Student: The target is ribosome maturation factor RimM from Flavobacteriales: MEGYFQLGYIKKKHGFKGAVVLFLDTDNPSYYESINVLFVNDSDTTVLPYFISSNKKLKSNEWILNFEDVSSEEQSSRLIGKAVFLPENMLPSLNPEQFYYHEIIGYKAIDSASSGDMIVLDVIDRPLQPLIRVKNIETEKTSLIPLVDHFIKNIDKKSRMIELCAHPDLYTI

The starting nanobody, numbered sequentially along its chain, is: DVQLQASGGGSVQAGGSLRLSCVASQNLDEFLVLGWYRQVPGSQRERVALIAYIDLHYAGSVEGRFTISRDNAKNSIYLQMNNLKPEDSAVYYCRALGLGNYWGQGTQVTVSS

In silico complex, binder last:
């Protein structure tokens, strides 16, 4: 789902008045406790916003939610098993002093090891080794670059550019 | 606190057009969801059109006839309503959702057959 990251999925119904159990697939569920809207998968390529009217912690990674427009068992049953997303700009940063990962999507990327200018397509947030996907503007070839301090030379928010110094083999795979 | 001021409602004949406007007291980029809802007396408010993050959504009953848009320089959200039908008669409310949940005061649209 382009422009979004998956937070989790709707695990099951809760009661008969439209509540559901959300499974949060994150190491830090408490980070998202103030969120008042979720984007639920509506089709293979689309999401639909659902506004949270109540949120109760069931377990560390499971919340009981009510949605504003979901008040019956019939309505909540349609949500079961669907993936739940948030905008990429809500992803927590690795370092609050540096940048949010979502900010660099769309940046121009340069690396002397690459045969041309690139663009950042997305950020793959993994525990231990986040990755960025870049596309060479001329060849349209994509590459995955580990987002580690050693591979990042400079980030310039004003010019919307990231300068990399990754291993050349990452651009030939 | 965010204020939303809706306008542009009125009476038109079936087949006519109206454009609704909603002016926000703050920059529209502060909100995750912007949209229009409508309500007929005795019914729940229903979604009409949304700008939700990077996506547009329309109710099936208005798709192809209504267009939602925004003008960040004017802090305004618009609903262009074409080929209006009597069943489009309702009070139309604009909505802005971010950390808070804000509604406009509503504007009446009446479509006569």
């Amino acid at each position: 789902m382009e422009g979004y990251f998956q937070l989790g999925y709707i695990k099951k119904k809760h009661g008969f008045k439209g509540a559901v159990v959300l499974f949060l697939d994150t190491d830090n569920p408490s980070y998202y406790e103030s969120i008042n809207v979720l984007f639920v998968n509506d089709s293979d390529t689309t999401v639909l916003p659902y506004f949270i009217s109540s949120n109760k912690k069931l377990k560390s990674n499971e919340w009981i939610l009510n949605f504003e427009d979901v008040s019956s068992e019939e309505q909540s049953s349609r949500l079961i098993g669907k993936a739940v997303f948030l905008p990429e700009n809500m992803l927590p940063s690795l370092n609050p002093e540096q940048f949010y990962y979502h900010e660099i999507i769309g940046y121009k990327a340069i690396d002397s090891a690459s045969s041309g200018d690139m663009i950042v397509l997305d950020v793959i947030d993994r525990p231990l080794q986040p990755l960025i996907r870049v596309k060479n503007i001329e060849t349209e070839k994509t590459s995955l670059i580990p987002l580690v301090d050693h591979f990042i030379k400079n980030i310039d928010k004003k010019s919307r550019m990231i300068e990399l110094c990754a291993h050349p083999d990452l651009y030939t795979i | 606190d965010v204020q939303l001021q809706a306008s542009g409602g009125g009476s038109v004949q079936a087949g006519g057009s109206l454009r609704l406007s909603c002016v926000a007291s703050q920059n529209l980029d502060e909100f995750l969801v912007l949209g229009w809802y409508r309500q007929v007396p005795g019914s729940q408010r229903e979604r009409v059109a949304l700008i939700a993050y990077i996506d547009l959504h329309y109710a099936g009953s208005v798709e192809g006839r209504f267009t939602i848009s925004r003008d960040n320089a004017k802090n305004s959200i618009y609903l262009q309503m074409n080929n209006l039908k009597p069943e489009d008669s309702a009070v139309y409310y604009c909505r802005a959702l971010g950390l808070g949940n804000y509604w406009g005061q509503g504007t009446q649209v009446t479509v006569s057959s």

Tutor: Every structure and binding outcome here is a computed prediction, and none is an experimental measurement.

Student: What does L32F do? The binder's L32, in CDR1, rests against the target's V37, F39 and P87.

Tutor: Predicted affinity is lower, and the starting design remains the running best. The model finds no convincing placement for the variant, so it is only an inference that a rigid ring fits this hydrophobic patch less well than leucine.

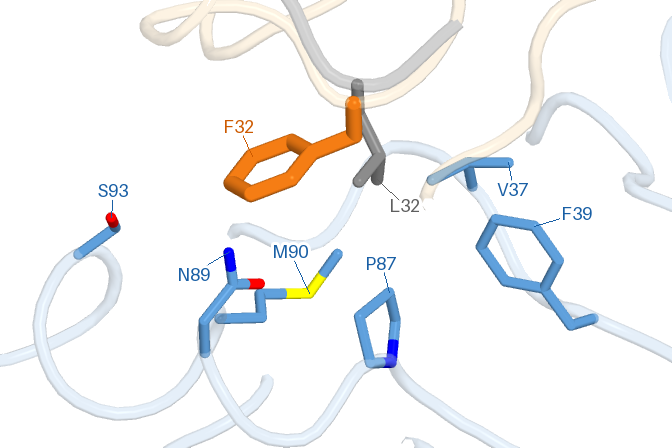
L32F near target V37, F39 and P87, with the old side chain gray, the new one orange and target residues blue. Here and below, any dashes link polar atoms that lie close in one sampled model; the text goes by what most predictions agree on, which may be fewer bonds.

Student: And Y53F in CDR2? The tyrosine hydrogen-bonds to the backbone of target G3 and lies against Y4, F39 and P87.

Tutor: That is a large predicted loss, with no reliable pose. The mutation removes only the hydroxyl, which suggests that the bond to G3 is an important anchor.

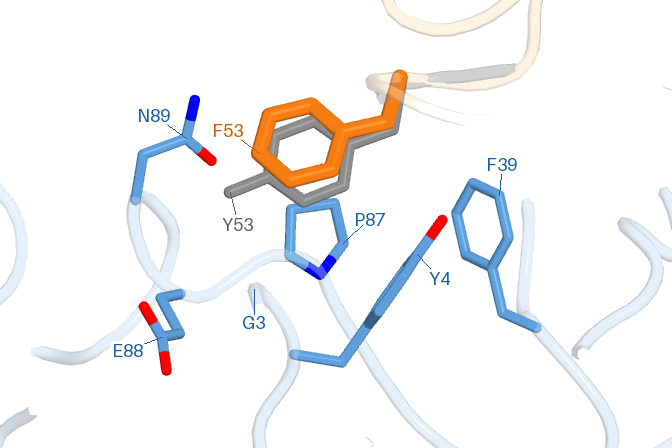
Y53F laid onto the earlier pose, near target G3, Y4, F39 and P87.

Student: In CDR3, R95 leans on target F51 and forms a salt bridge with E68. How does R95L fare?

Tutor: The design is less likely to bind, by the model. Its contacts are uncertain, but leucine cannot pair with a carboxylate, so losing the salt bridge is a plausible cause.

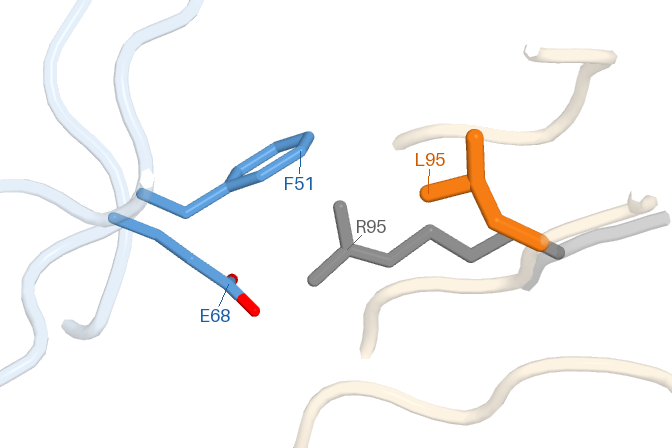
R95L beside target F51 and E68.

Student: What about L99W, also in CDR3? L99 has a backbone hydrogen bond to target N36.

Tutor: Predicted affinity is much higher, and this becomes the running best. W99 nestles against target Y31, S34, I35 and M90, so its broad ring probably buries surface that leucine leaves uncovered. The binder's G98 also gains a backbone-to-backbone bond with N36, although its R47 and D55 lose hydrogen bonds to target P49 and Y4.

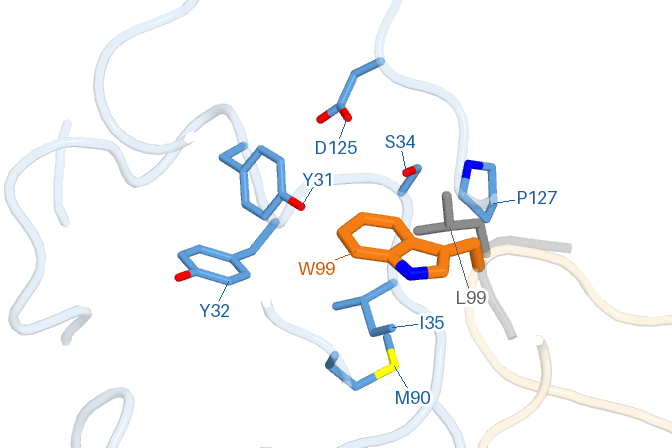
L99W among target Y31, S34, I35 and M90, with the old binder laid onto the new pose.

Student: With W99 in place, the backbone of neighboring G100 bonds to target N36. What does G100S do?

Tutor: Predicted affinity is essentially unchanged, so glycine stays. Serine keeps the backbone bond, while the binder's L32, L97 and W99 add contacts with target V37, N36 and Y32, respectively. Those additions bring no evident benefit in this design.

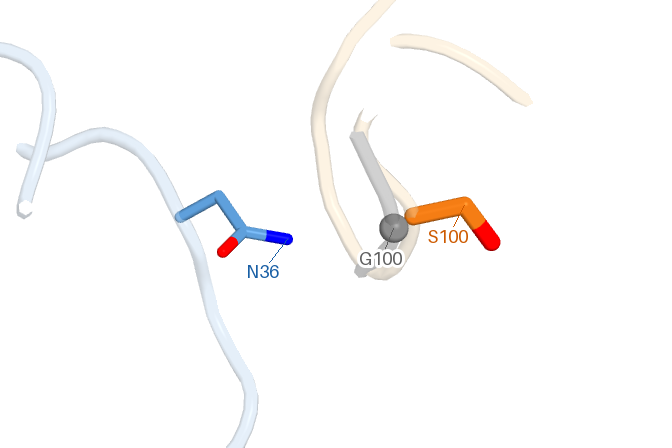
G100S beside target N36.

Student: D55 in CDR2 now only grazes target Y4 and V47. What happens with D55R?

Tutor: It is expected to reduce affinity sharply. Arginine grazes the same residues, and the binder's Y53 loses contact with target F39, though new contacts appear elsewhere. The longer, oppositely charged side chain may shift how the binder sits, but its own contacts explain little.

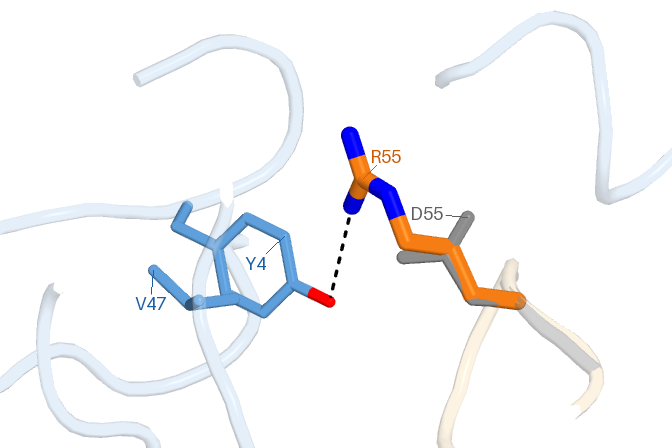
D55R near target Y4 and V47, with the old binder laid onto the new pose.

Student: How about L32Y? In the running best, the binder's L32 touches target I35, P87 and M90.

Tutor: By the model, this design is far less likely to bind. The tyrosine meets P87, N89 and M90 but leaves I35, and the binder's G98 loses its backbone-to-backbone bond with target N36, despite some gains elsewhere. Together with L32F, this suggests that an aromatic ring is too bulky here.

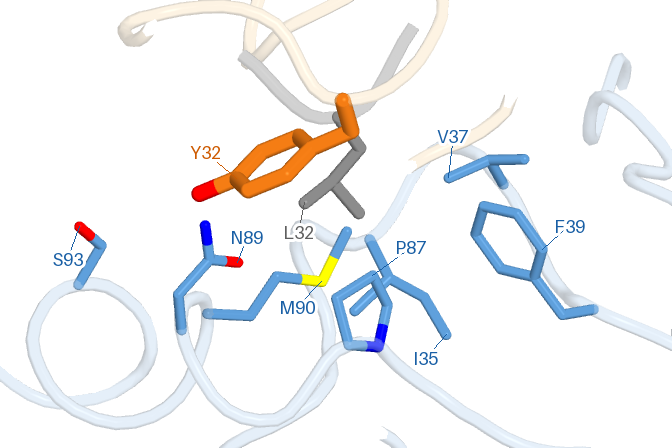
L32Y among target I35, P87, N89 and M90.

Student: I54 in CDR2 sits against target Y4. What comes of I54K?

Tutor: A predicted gain, so the running best now carries L99W+I54K. Lysine only brushes target E2, G3 and Y4, which hardly accounts for the result. Its positive charge may suit the nearby acidic E2.

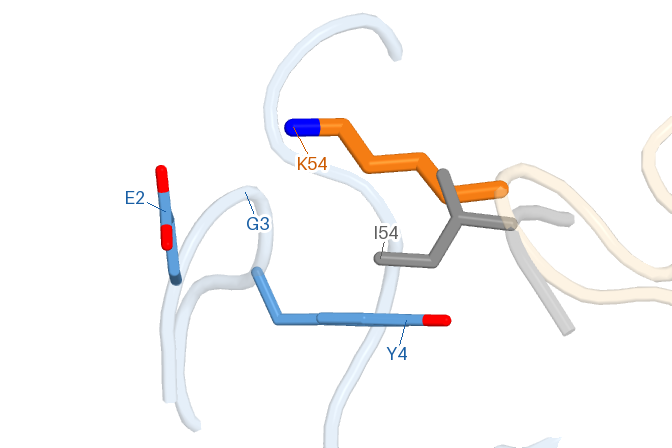
I54K near target E2, G3 and Y4.

Student: And G98N? This CDR3 glycine hydrogen-bonds through its backbone to target N36, including to that residue's own backbone.

Tutor: Predicted affinity is far lower, and the model cannot place the binder with confidence. Glycine takes up little room and allows unusual backbone angles, either of which may let the loop lie close to N36.

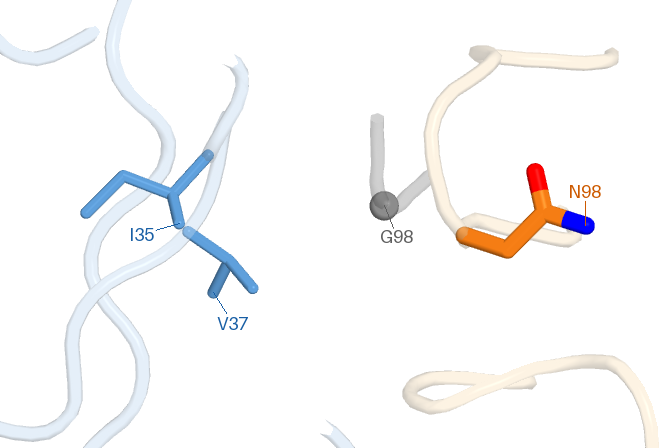
G98N near target I35 and V37.

Student: The binder's W99 currently covers target S34, I35 and M90, with a backbone bond to N36. What does W99S do?

Tutor: It brings a large predicted loss. Serine makes only glancing contact with N36, and the binder's G98 and G100 each lose a bond to that residue. The tryptophan ring seems both to supply packing and to hold the surrounding loop in place.

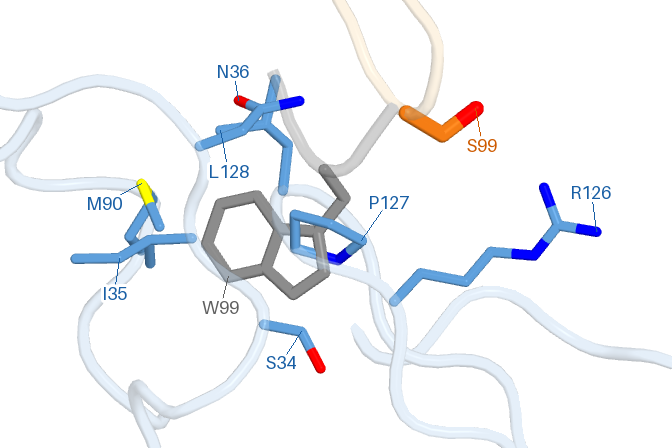
W99S among target S34, I35, N36 and M90.

Student: What about V33D in CDR1? The valine contacts target V37 and F51.

Tutor: The model makes this design much less likely to bind and gives no dependable pose. Burying a carboxylate against those nonpolar side chains would probably strip away its water without offering a polar partner.

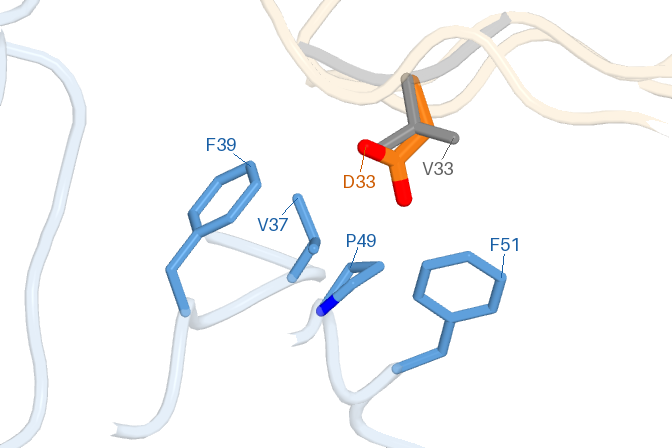
V33D laid onto the earlier pose, near target V37, F39, P49 and F51.

Student: The binder's D55 still just skims target Y4. How does D55F turn out?

Tutor: Affinity is expected to drop steeply, and there is no trustworthy pose to inspect. Since arginine also fares badly, aspartate's small size or negative charge may matter in a way its sparse contacts do not reveal.

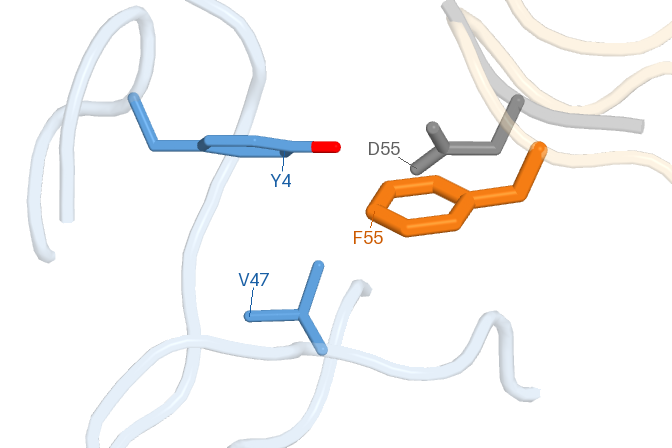
D55F near target Y4 and V47.

Student: What does G100S do on the running best with K54? The binder's G100 still has its backbone bond to target N36.

Tutor: Here it is expected to enhance affinity, making L99W+I54K+G100S the running best. The bond persists, and the binder's L97 and W99 add contacts with target N36 and Y32. Serine may steady the loop, but those contacts also appear in the earlier G100S design, so they do not explain why the outcomes differ.

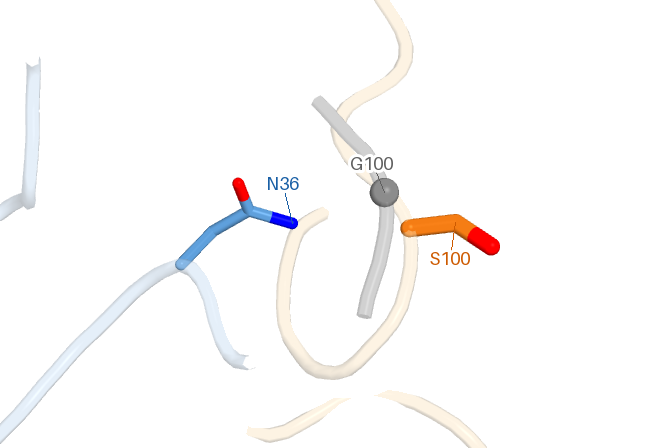
G100S next to target N36.

Student: And R95T? The binder's R95 still lies along target F51 and pairs with E68.

Tutor: The predicted loss is large, and the binder's placement is uncertain. Threonine, like leucine, is shorter than arginine and uncharged, so both results point to a need for reach and positive charge opposite E68.

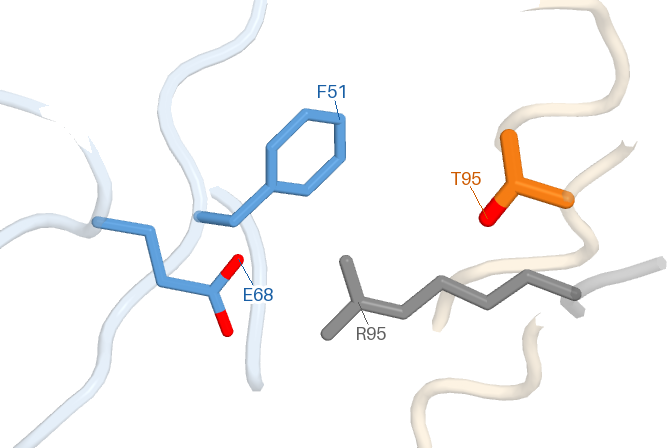
R95T beside target F51 and E68.

Student: L97 in CDR3 fits against target N36, V37 and F51. What happens with L97F?

Tutor: Predicted affinity is much lower. Phenylalanine touches the same residues, but the binder's R47 and L50 come away from target F51, and its H57 from target P49. The larger ring may prop the neighboring surfaces apart.

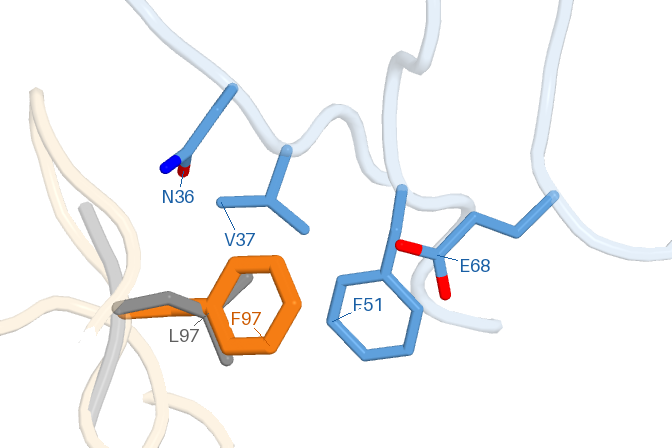
L97F near target N36, V37 and F51, with the old binder laid onto the new pose.

Student: The binder's W99 now spans target Y31, Y32, S34, I35 and M90, and its backbone bonds to N36. What about W99H?

Tutor: That design is far less likely to bind, by the model. Histidine retains the backbone bond but none of the packing, and the binder's G98 loses its backbone-to-backbone bond with N36. Like leucine and serine, it is probably too small to cover this patch.

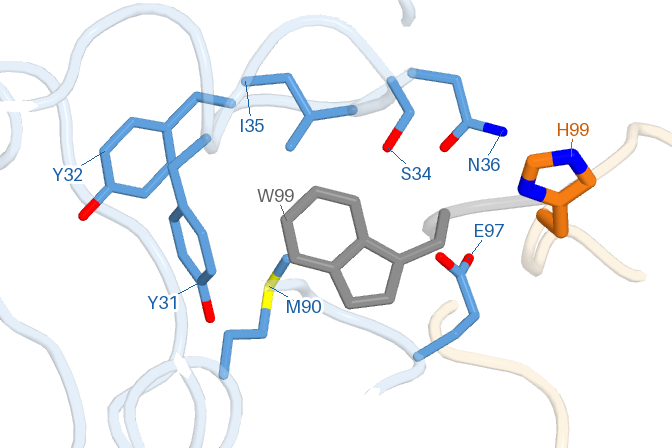
W99H among target Y31, Y32, S34, I35, N36 and M90.

Student: How does L97Q fare? The binder's L97 still meets target N36, V37 and F51.

Tutor: It is expected to reduce affinity greatly, so the running best stands. Glutamine keeps only the F51 contact, and the binder's W99 loses its backbone bond to N36. Considering L97F too, the site appears to favor both leucine's shape and its nonpolar character.

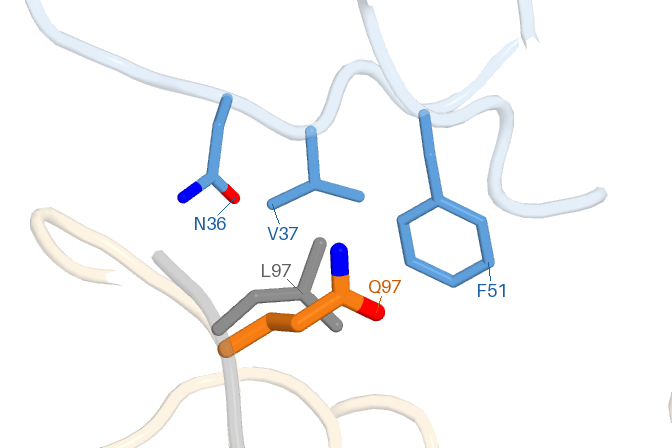
L97Q near target N36, V37 and F51.

Student: Which design is best overall?

Tutor: It is I54K+L99W+G100S, with much higher predicted affinity than the start and a confidently modelled interface: DVQLQASGGGSVQAGGSLRLSCVASQNLDEFLVLGWYRQVPGSQRERVALIAYKDLHYAGSVEGRFTISRDNAKNSIYLQMNNLKPEDSAVYYCRALGWSNYWGQGTQVTVSS

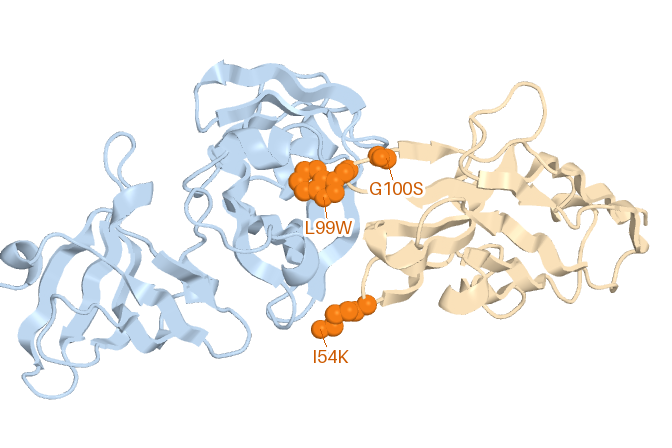
The whole final complex, with the target pale blue, the binder pale orange and the side chains of I54K+L99W+G100S as orange spheres.

Student: So what does this target want from a binder?

Tutor: The predictions favor a CDR3 with tryptophan at 99, spread over target Y31, Y32, S34, I35 and M90, and a backbone that hydrogen-bonds to N36. Glycine is preferred at 98, and serine at 100 gives a predicted gain once K54 is present.

Across the target's hydrophobic surface of I35, V37, F51, P87 and M90, they favor compact aliphatic side chains: the binder's L32, V33 and L97. Around these sit polar anchors. The binder's Y53 bonds to the backbone of target G3, and its R95 pairs with target E68. Framework R47 pairs with target D69, though no mutation tests it. Lysine is favored at binder position 54, where it bonds to the backbone of target E2 in the final design.

The changes to avoid in the binder, by the model, are aromatic rings at 32 or 97, aspartate at 33, glutamine at 97, asparagine at 98, a smaller residue at 99, and removal of Y53's hydroxyl or R95's charge. Bulky replacements for D55 are also disfavored, even though that residue scarcely meets the target.